# Designing a minibinder against the probable acrEF/envCD operon repressor

The target is the probable acrEF/envCD operon repressor from Escherichia coli O157:H7.

Target sequence: MAKRTKAEALKTRQELIETAIAQFAQHGVSKTTLNDIADAANVTRGAIYWHFENKTQLFNEMWLQQPSLRELIQEHLTAGLEHDPFQQLREKLIVGLQYIAKIPRQQALLKILYHKCEFNDEMLAEGVIREKMGFNPQTLREVLQACQQQGCVANNLDLDVVMIIIDGAFSGIVQNWLMNMAGYDLYKQAPALVDNVLRMFMPDENITKLIHQTNELSVM

Starting binder sequence: MTEEQREKLNRRAMYAYGLARRAFALDGDIDYDLLDEVPERWEYALDNPDVSDEFYNELMAKIDEIERKLLAALAAL

A model of the two together, with the target as the first chain:
Amino acid sequence: MAKRTKAEALKTRQELIETAIAQFAQHGVSKTTLNDIADAANVTRGAIYWHFENKTQLFNEMWLQQPSLRELIQEHLTAGLEHDPFQQLREKLIVGLQYIAKIPRQQALLKILYHKCEFNDEMLAEGVIREKMGFNPQTLREVLQACQQQGCVANNLDLDVVMIIIDGAFSGIVQNWLMNMAGYDLYKQAPALVDNVLRMFMPDENITKLIHQTNELSVM
Amino acid sequence: MTEEQREKLNRRAMYAYGLARRAFALDGDIDYDLLDEVPERWEYALDNPDVSDEFYNELMAKIDEIERKLLAALAAL
Repeated sequence: MAKRTKAEALKTRQELIETAIAQFAQHGVSKTTLNDIADAANVTRGAIYWHFENKTQLFNEMWLQQPSLRELIQEHLTAGLEHDPFQQLREKLIVGLQYIAKIPRQQALLKILYHKCEFNDEMLAEGVIREKMGFNPQTLREVLQACQQQGCVANNLDLDVVMIIIDGAFSGIVQNWLMNMAGYDLYKQAPALVDNVLRMFMPDENITKLIHQTNELSVM
Repeated sequence: MTEEQREKLNRRAMYAYGLARRAFALDGDIDYDLLDEVPERWEYALDNPDVSDEFYNELMAKIDEIERKLLAALAAL
């Protein structure tokens, strides 16, 4: 029999976390026990307590180890957009949706967040998780301010309201898509979804130009 | 095994595993082979309440040994 090492213990611990993500996403956090996770991972019920004292510790650790969506998409973003904050914003939103559309682990985590968890005081705060899984409010404000300064976002808009609408629109898009993933292709639709949301904030003259560009593509 | 023995077994095993988690987090010296001996026996005892006194006593002795080694490892940090 091969003897268990620290590296093997770390691997088993991570496999339990991945199993827990799948179980929570399928059955819900409240309905899933540590014993259910152990059974699904083919480890003994006693062995899971070696790794986790309770379900809440496991739940918190799965989020704490998760990189932010911003970190996960960074390698997929176009370099050299520092001088074009509107395209920078547009690309981050599109690539964010496309990452979610293609990465099953990300989909499972978002299902847990939106559909499968009743948060309590012992759990990592829902707001902290939402920021990790979405956009950072401070960074979004800075990009929107730069867009206003360049005339890509209308100067008369209250950016607090713009941020509420952006958060609501994209969380709603993702939340609804996760309920019926076969209903449409989120990956292919991401540019159209983002462009239609962002046109709400453009000056009238830019809206006309965007409509014209869209119509030229559609006629072909 | 009596219900009192069952409760004691579970409490002692959970305490030892708590020490193991702490030693693991602090990069302490852990006897992983000794830890491997307990989970299967503990699960067997949970599923088979009629285990012999000898089985129970051997399992408790393993838990005691794990606890002693882990306390020594934590003290050395």

Every structure and outcome here is a computed prediction, plausible but untested by experiment.

## Variant 1

Q: Binder Y32 lies against target R4, T5, K6, A9 and W50, binder D33 forms a salt bridge with target K3, and binder W42 touches target G46 and Y49. Would Y32S, D33M and W42L likely compromise the binder's hold?

A: Yes, severely, in the prediction. No reliable pose emerges. Losing two aromatic rings and a charge may remove too much interface, though no single mutation can be blamed.

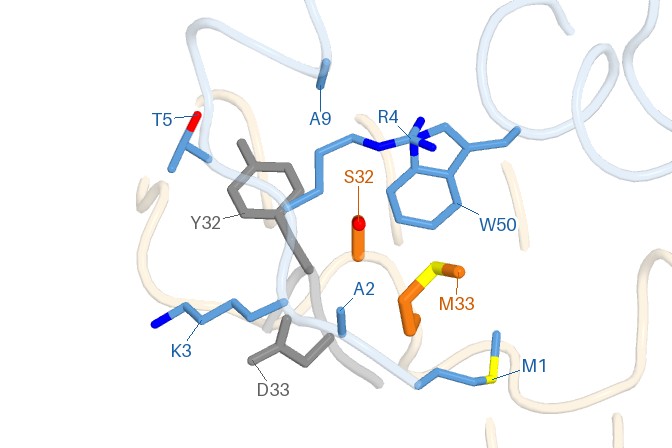
Y32S and D33M near target K3, R4 and W50, with old side chains gray, new ones orange and target residues blue. Only one of the repeated predictions is pictured each time, with dashes for its possible hydrogen bonds; a bond that most other predictions lack is treated as absent in the text.

## Variant 2

Q: Binder D27 and D33 pair with target K6 and K3, respectively, and binder L35 touches target W50. Would D27W, D33R and L35R be an upgrade?

A: No, a large predicted downgrade. The binder's placement becomes uncertain, perhaps because it loses acids and gains arginines beside a positively charged stretch of the target.

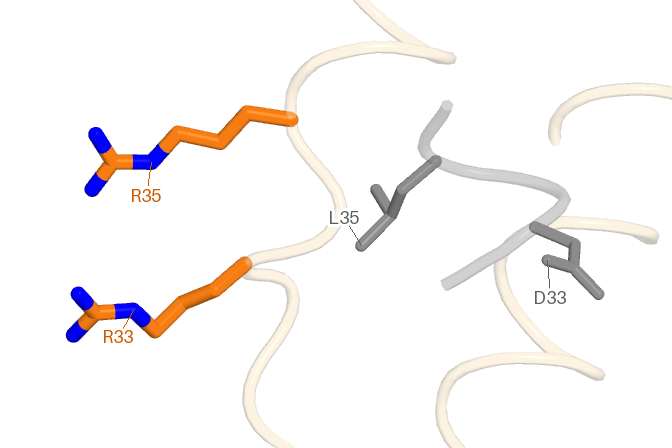
D33R and L35R, with the old binder laid onto the new pose.

## Variant 3

Q: Binder E43, in helix 2, touches target T44 and forms a salt bridge with target R45. Would E43D hurt the grip?

A: No, predicted binding improves greatly, making this the incumbent, or best design so far. D43 keeps those contacts and adds packing and backbone hydrogen bonds with target R45. Binder W42 and L46 also reach that arginine. The shorter acid may draw the helix closer in this setting.

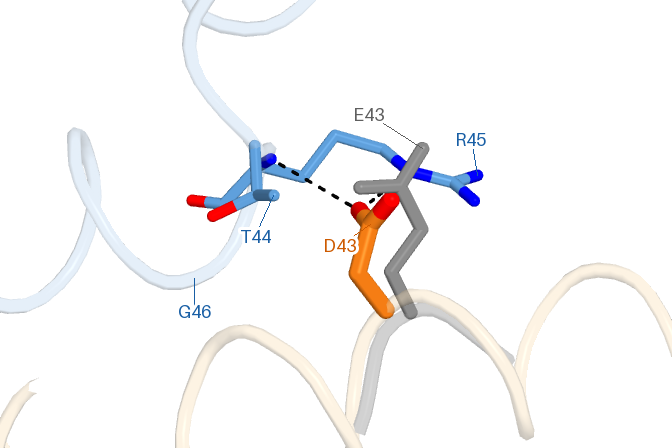
E43D beside target T44, R45 and G46.

## Variant 4

Q: Binder Y32 rests on target R4, T5, K6 and A9. Binder D33 grazes target K3 and R4, and binder D36 grazes the latter. Would Y32W, D33Y and D36W likely loosen the hold?

A: Yes, the modelled hold is far weaker. Binder W32 shifts to target W50, binder Y33 meets target M1 and K3, and binder W36 meets target R4, A47 and W50. Binder Y17 loses target G46 and W50, suggesting that the added bulk displaces useful packing.

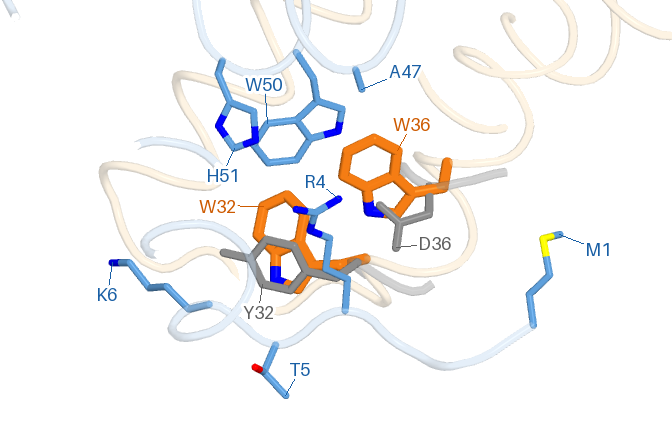
Y32W and D36W near target R4, K6, A47 and W50.

## Variant 5

Q: Binder M14 touches target Y49, binder D36 brushes target R4, and binder D47 pairs with target R45. Suppose M14F, D36I and D47W go in. Is that an upgrade?

A: No, a steep computed downgrade. Binder I36 and W47 lie against target R4 and R45, respectively, but binder F14 only skims target E53. Lost packing on target Y49 and the missing salt bridge from binder position 47 are both plausible causes.

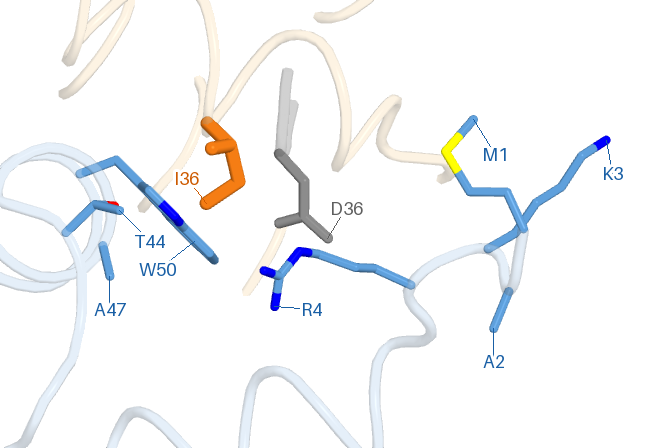
D36I near target R4, T44, A47 and W50.

## Variant 6

Q: Binder Y32 covers target R4, T5, K6 and A9, while binder D43 touches target T44 and bonds with target R45. Would Y32W with D43Q hurt the grip?

A: Yes, predicted binding falls sharply, with no dependable pose. Glutamine cannot form a salt bridge and tryptophan may fit poorly, but their effects cannot be separated.

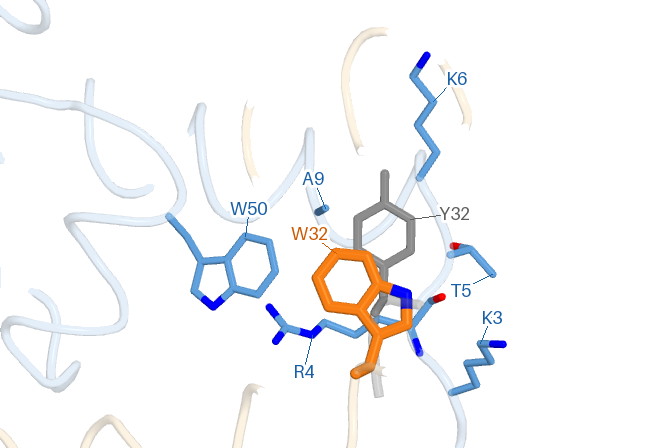
Y32W near target R4, T5, K6, A9 and W50.

## Variant 7

Q: Binder W42, in helix 2, spans target R45, G46 and Y49. Would W42Y likely compromise the hold?

A: Yes, the expected hold weakens. Y42 only grazes target G46, and binder D43 loses its salt bridge and a hydrogen bond to target R45. With these neighbours, the smaller ring seems to seat the helix less well.

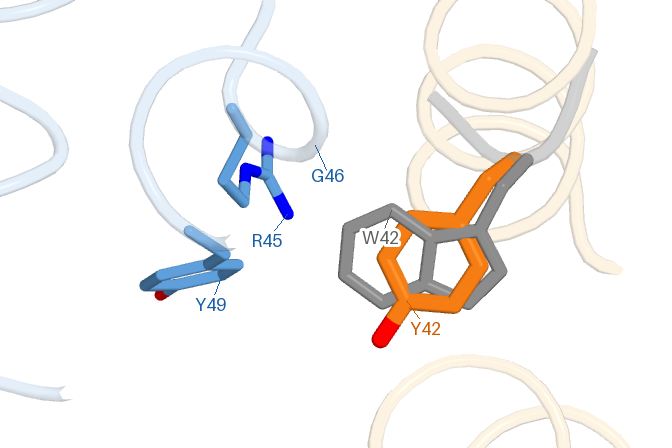
W42Y beside target R45, G46 and Y49.

## Variant 8

Q: In helix 2, binder D36 brushes target R4 and binder P39 touches target G46. Would D36A with P39N be an upgrade?

A: Yes, a predicted upgrade, and the new incumbent. A36 settles against target R4, N39 keeps target G46, and binder Y32 regains target W50. Alanine favors helices while proline strains them, so a better-formed helix may explain the pair's gain.

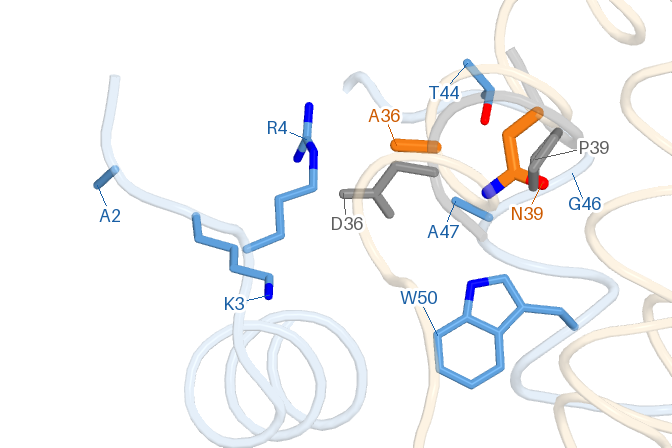
P39N and D36A near target R4, G46 and W50.

## Variant 9

Q: Binder A36 touches target R4, binder W42 covers target R45, G46 and Y49, and binder L46 meets target R45. Would A36D, W42Y and L46M hurt the grip?

A: No, modelled binding holds steady, and the incumbent stays. D36 forms a salt bridge with target R4, Y42 contacts target R45 and Y49, and M46 keeps target R45. How well tyrosine fits apparently depends on its neighbours.

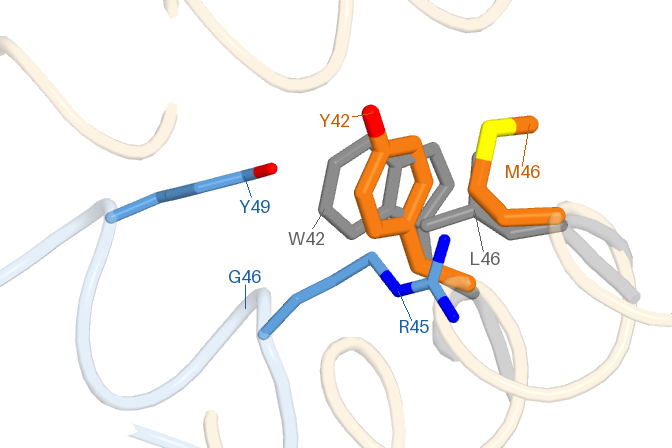
W42Y and L46M beside target R45, G46 and Y49.

## Variant 10

Q: Binder F24, in helix 1, nestles among target K6, A9, L10 and W50, and binder L35 touches that same tryptophan. Would F24P with L35Y likely compromise the hold?

A: Yes, the predicted loss is large, and the binder cannot be placed reliably. Proline removes the ring and may distort the helix, while tyrosine may crowd target W50.

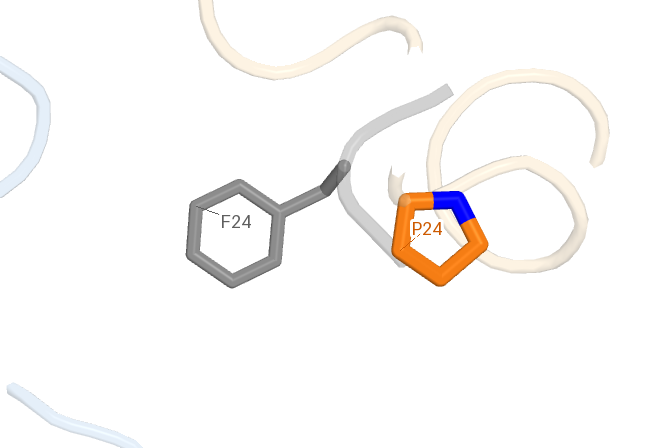
F24P, with the old binder superimposed on the new pose.

## Variant 11

Q: Binder W42 contacts target R45, G46 and Y49, binder D43 engages target T44 and R45, and the binder's terminal L77 has no lasting contact. Would W42Y, D43E and L77A be an upgrade?

A: Yes, a slight predicted one, and all three join the incumbent. Y42 rests on target Y49. E43 keeps target T44, plus the salt bridge to target R45 and the hydrogen bond to that residue's backbone. The contacts do not explain the gain.

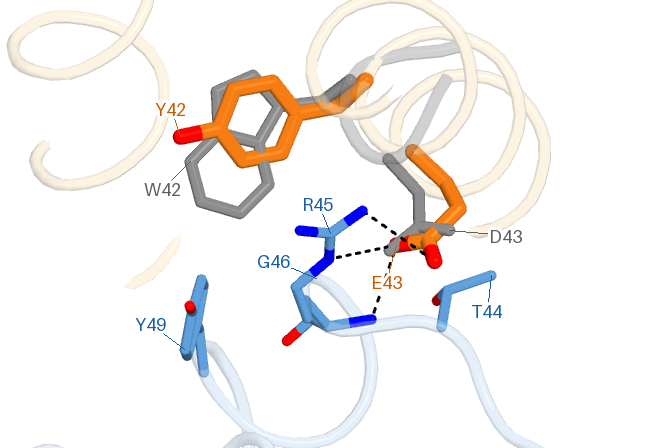
D43E and W42Y beside target T44, R45, G46 and Y49.

## Variant 12

Q: Binder Y32, in helix 2, lies against target R4, T5, K6, A9 and W50. Would Y32D hurt the grip?

A: Yes, computed binding is far weaker, with no trustworthy pose. Despite the positive charges nearby, a small acid apparently cannot replace the ring's broad packing.

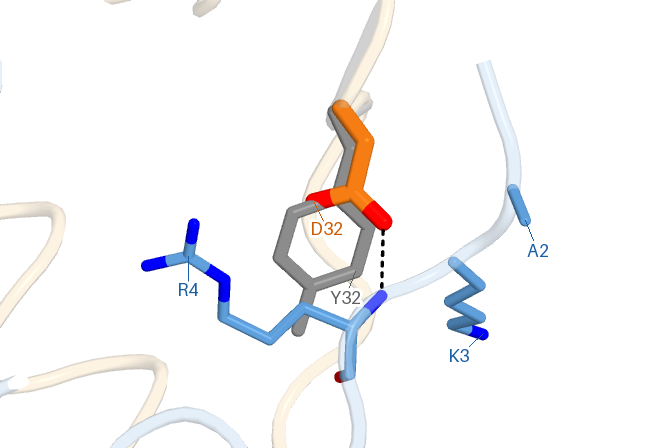
Y32D near target A2, K3 and R4, with the old binder laid onto the new pose.

## Variant 13

Q: Binder M14 touches target Y49, and D27, in a binder loop, pairs with target K6. Would M14I with D27Q likely loosen the hold?

A: Yes, the expected hold suffers badly and the pose becomes uncertain. Isoleucine's shorter reach, the lost charge or both could be responsible.

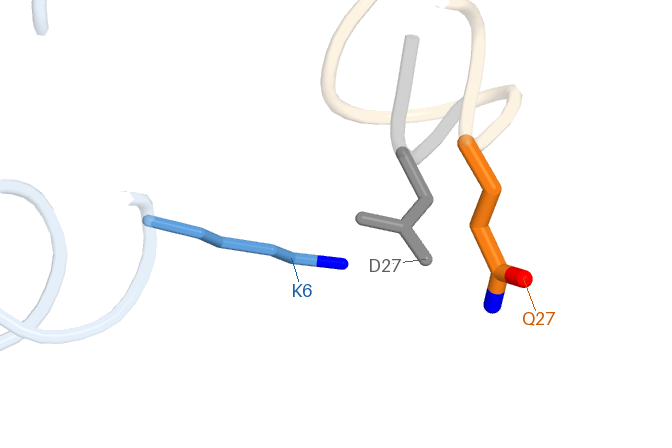
D27Q beside target K6.

## Variant 14

Q: Binder N39 touches target G46, binder E40 skims target T44, and binder A61, in helix 3, makes no consistent contact. Suppose N39S, E40M and A61E go in. Is that an upgrade?

A: No, the prediction is more of a wash, so the incumbent stays. Contacts at all three positions are unchanged, suggesting some tolerance there.

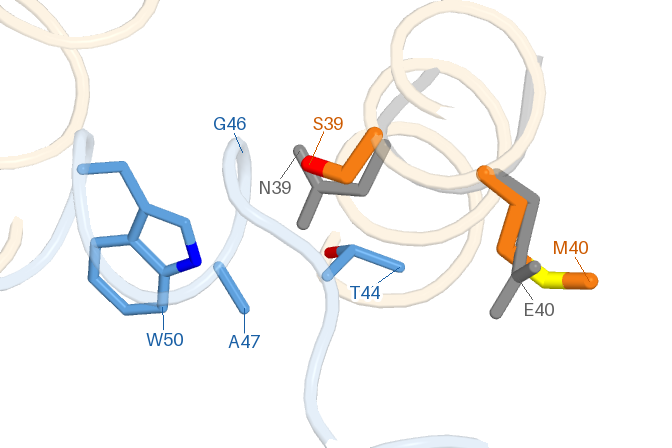
N39S and E40M near target T44, G46, A47 and W50.

## Variant 15

Q: Binder F24 sits among target K6, A9, L10 and W50. Would F24K hurt the grip?

A: Yes, predicted binding weakens greatly, and no convincing pose remains. Lysine probably suits this largely nonpolar patch poorly, and it brings like charge near target K6.

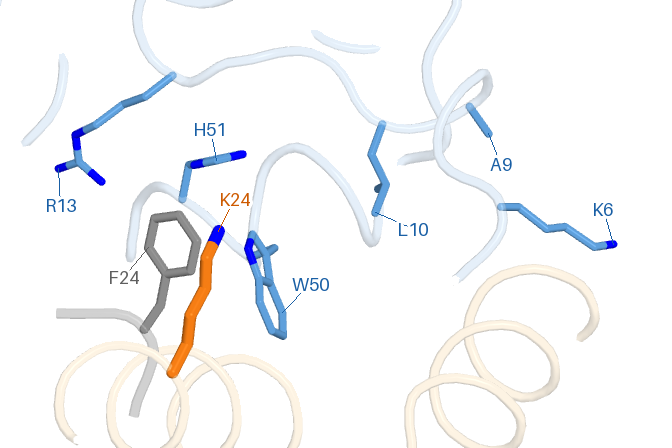
F24K near target K6, A9, L10 and W50.

## Variant 16

Q: Binder A20, in helix 1, touches target W50. Would A20Y likely compromise the hold?

A: Yes, the modelled hold is much weaker. Y20 still meets target W50, but binder M14, Y17 and F24 lose target Y49, G46 and A9, respectively. The large ring probably pushes the helix out of position.

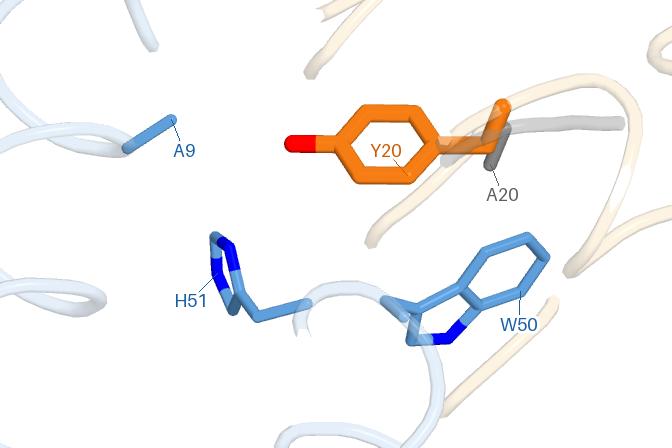
A20Y beside target A9, W50 and H51.

## Variant 17

Q: Binder E40 grazes target T44, and binder L46 rests on target R45. Would E40N with L46W be an upgrade?

A: No, computed binding is about the same, and the incumbent stays. N40 and W46 keep the same partners, while binder Y42 and E43 add packing against target R45. More contact does not necessarily help.

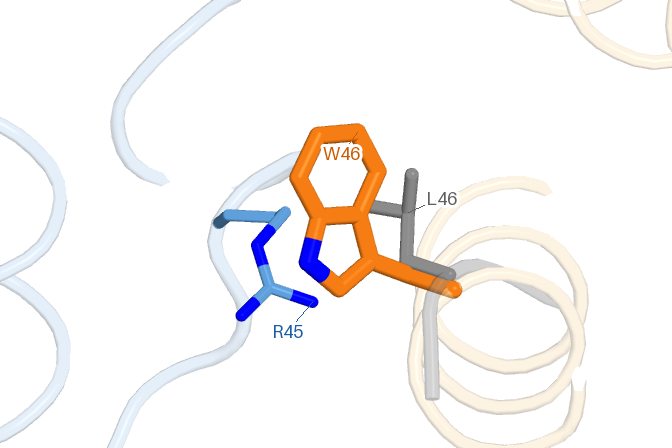
L46W beside target R45.

## Variant 18

Q: Binder D33 touches target R4 and hydrogen-bonds to its backbone, while binder L35 meets target W50. Would D33E with L35V hurt the grip?

A: Yes, predicted binding weakens. Both keep their contacts and E33 adds a salt bridge to target R4, although binder R21 loses target H51. The cause is unclear, but valine's shorter reach and lower helix preference may contribute.

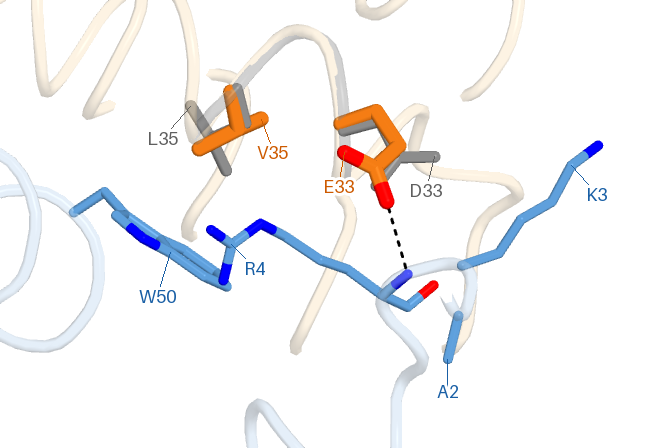
D33E and L35V near target K3, R4 and W50.

## Variant 19

Q: Binder A20, D33 and L46 contact target W50, R4 and R45, respectively. Would A20M, D33W and L46E likely compromise the hold?

A: Yes, the expected loss is large, with no credible pose. Crowding at binder position 20 would echo A20Y, but the other mutations may matter too.

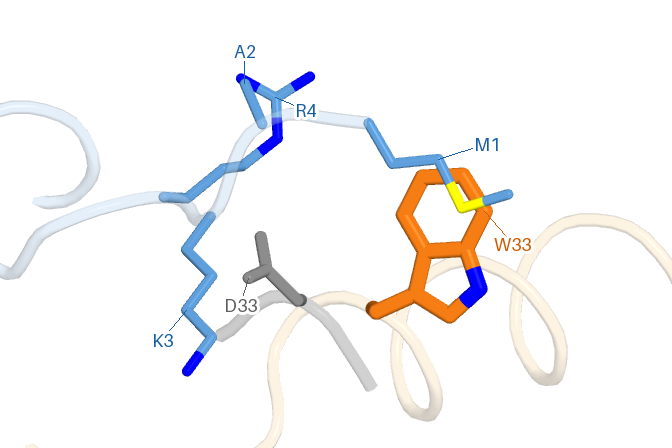
D33W near target M1, A2, K3 and R4.

## The best design and what the target wants

Variant 11 is the best overall, with predicted binding far better than the starting design's. It carries D36A, P39N, W42Y and L77A, with position 43 back to glutamate.

Final binder sequence: MTEEQREKLNRRAMYAYGLARRAFALDGDIDYDLLAEVNERYEYALDNPDVSDEFYNELMAKIDEIERKLLAALAAA

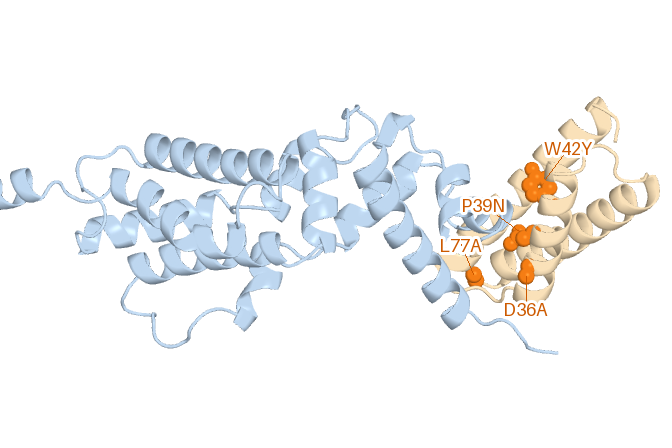
The final complex, with the target pale blue, the binder pale orange and side chains that differ from the start as orange spheres.

The predictions favor close packing around target W50 and the target's N-terminal stretch. On the binder, that means aromatic F24 and Y32 and a small A20, each supported by a single-mutation variant, alongside nonpolar L35. Binder M14, Y17 and an aromatic residue at 42 cover target Y49, while binder R21 hydrogen-bonds to the backbone of target Y49 and W50.

Around this core, they favor acids facing the target's basic residues: binder D27 at target K6, binder D33 at the backbone of target R4, and binder positions 43 and 47 at target R45. The preferred ring at 42 and acid length at 43 appear to depend on their neighbours. Binder A36 and N39 help as a pair, while positions 40 and 46 tolerate some variety.

The predictions argue against charge at binder positions 24 and 32, bulk at 20, large rings crowded together at 32, 33 and 36, and probably proline within the contacting helices or loss of the acids facing target K6 and R45.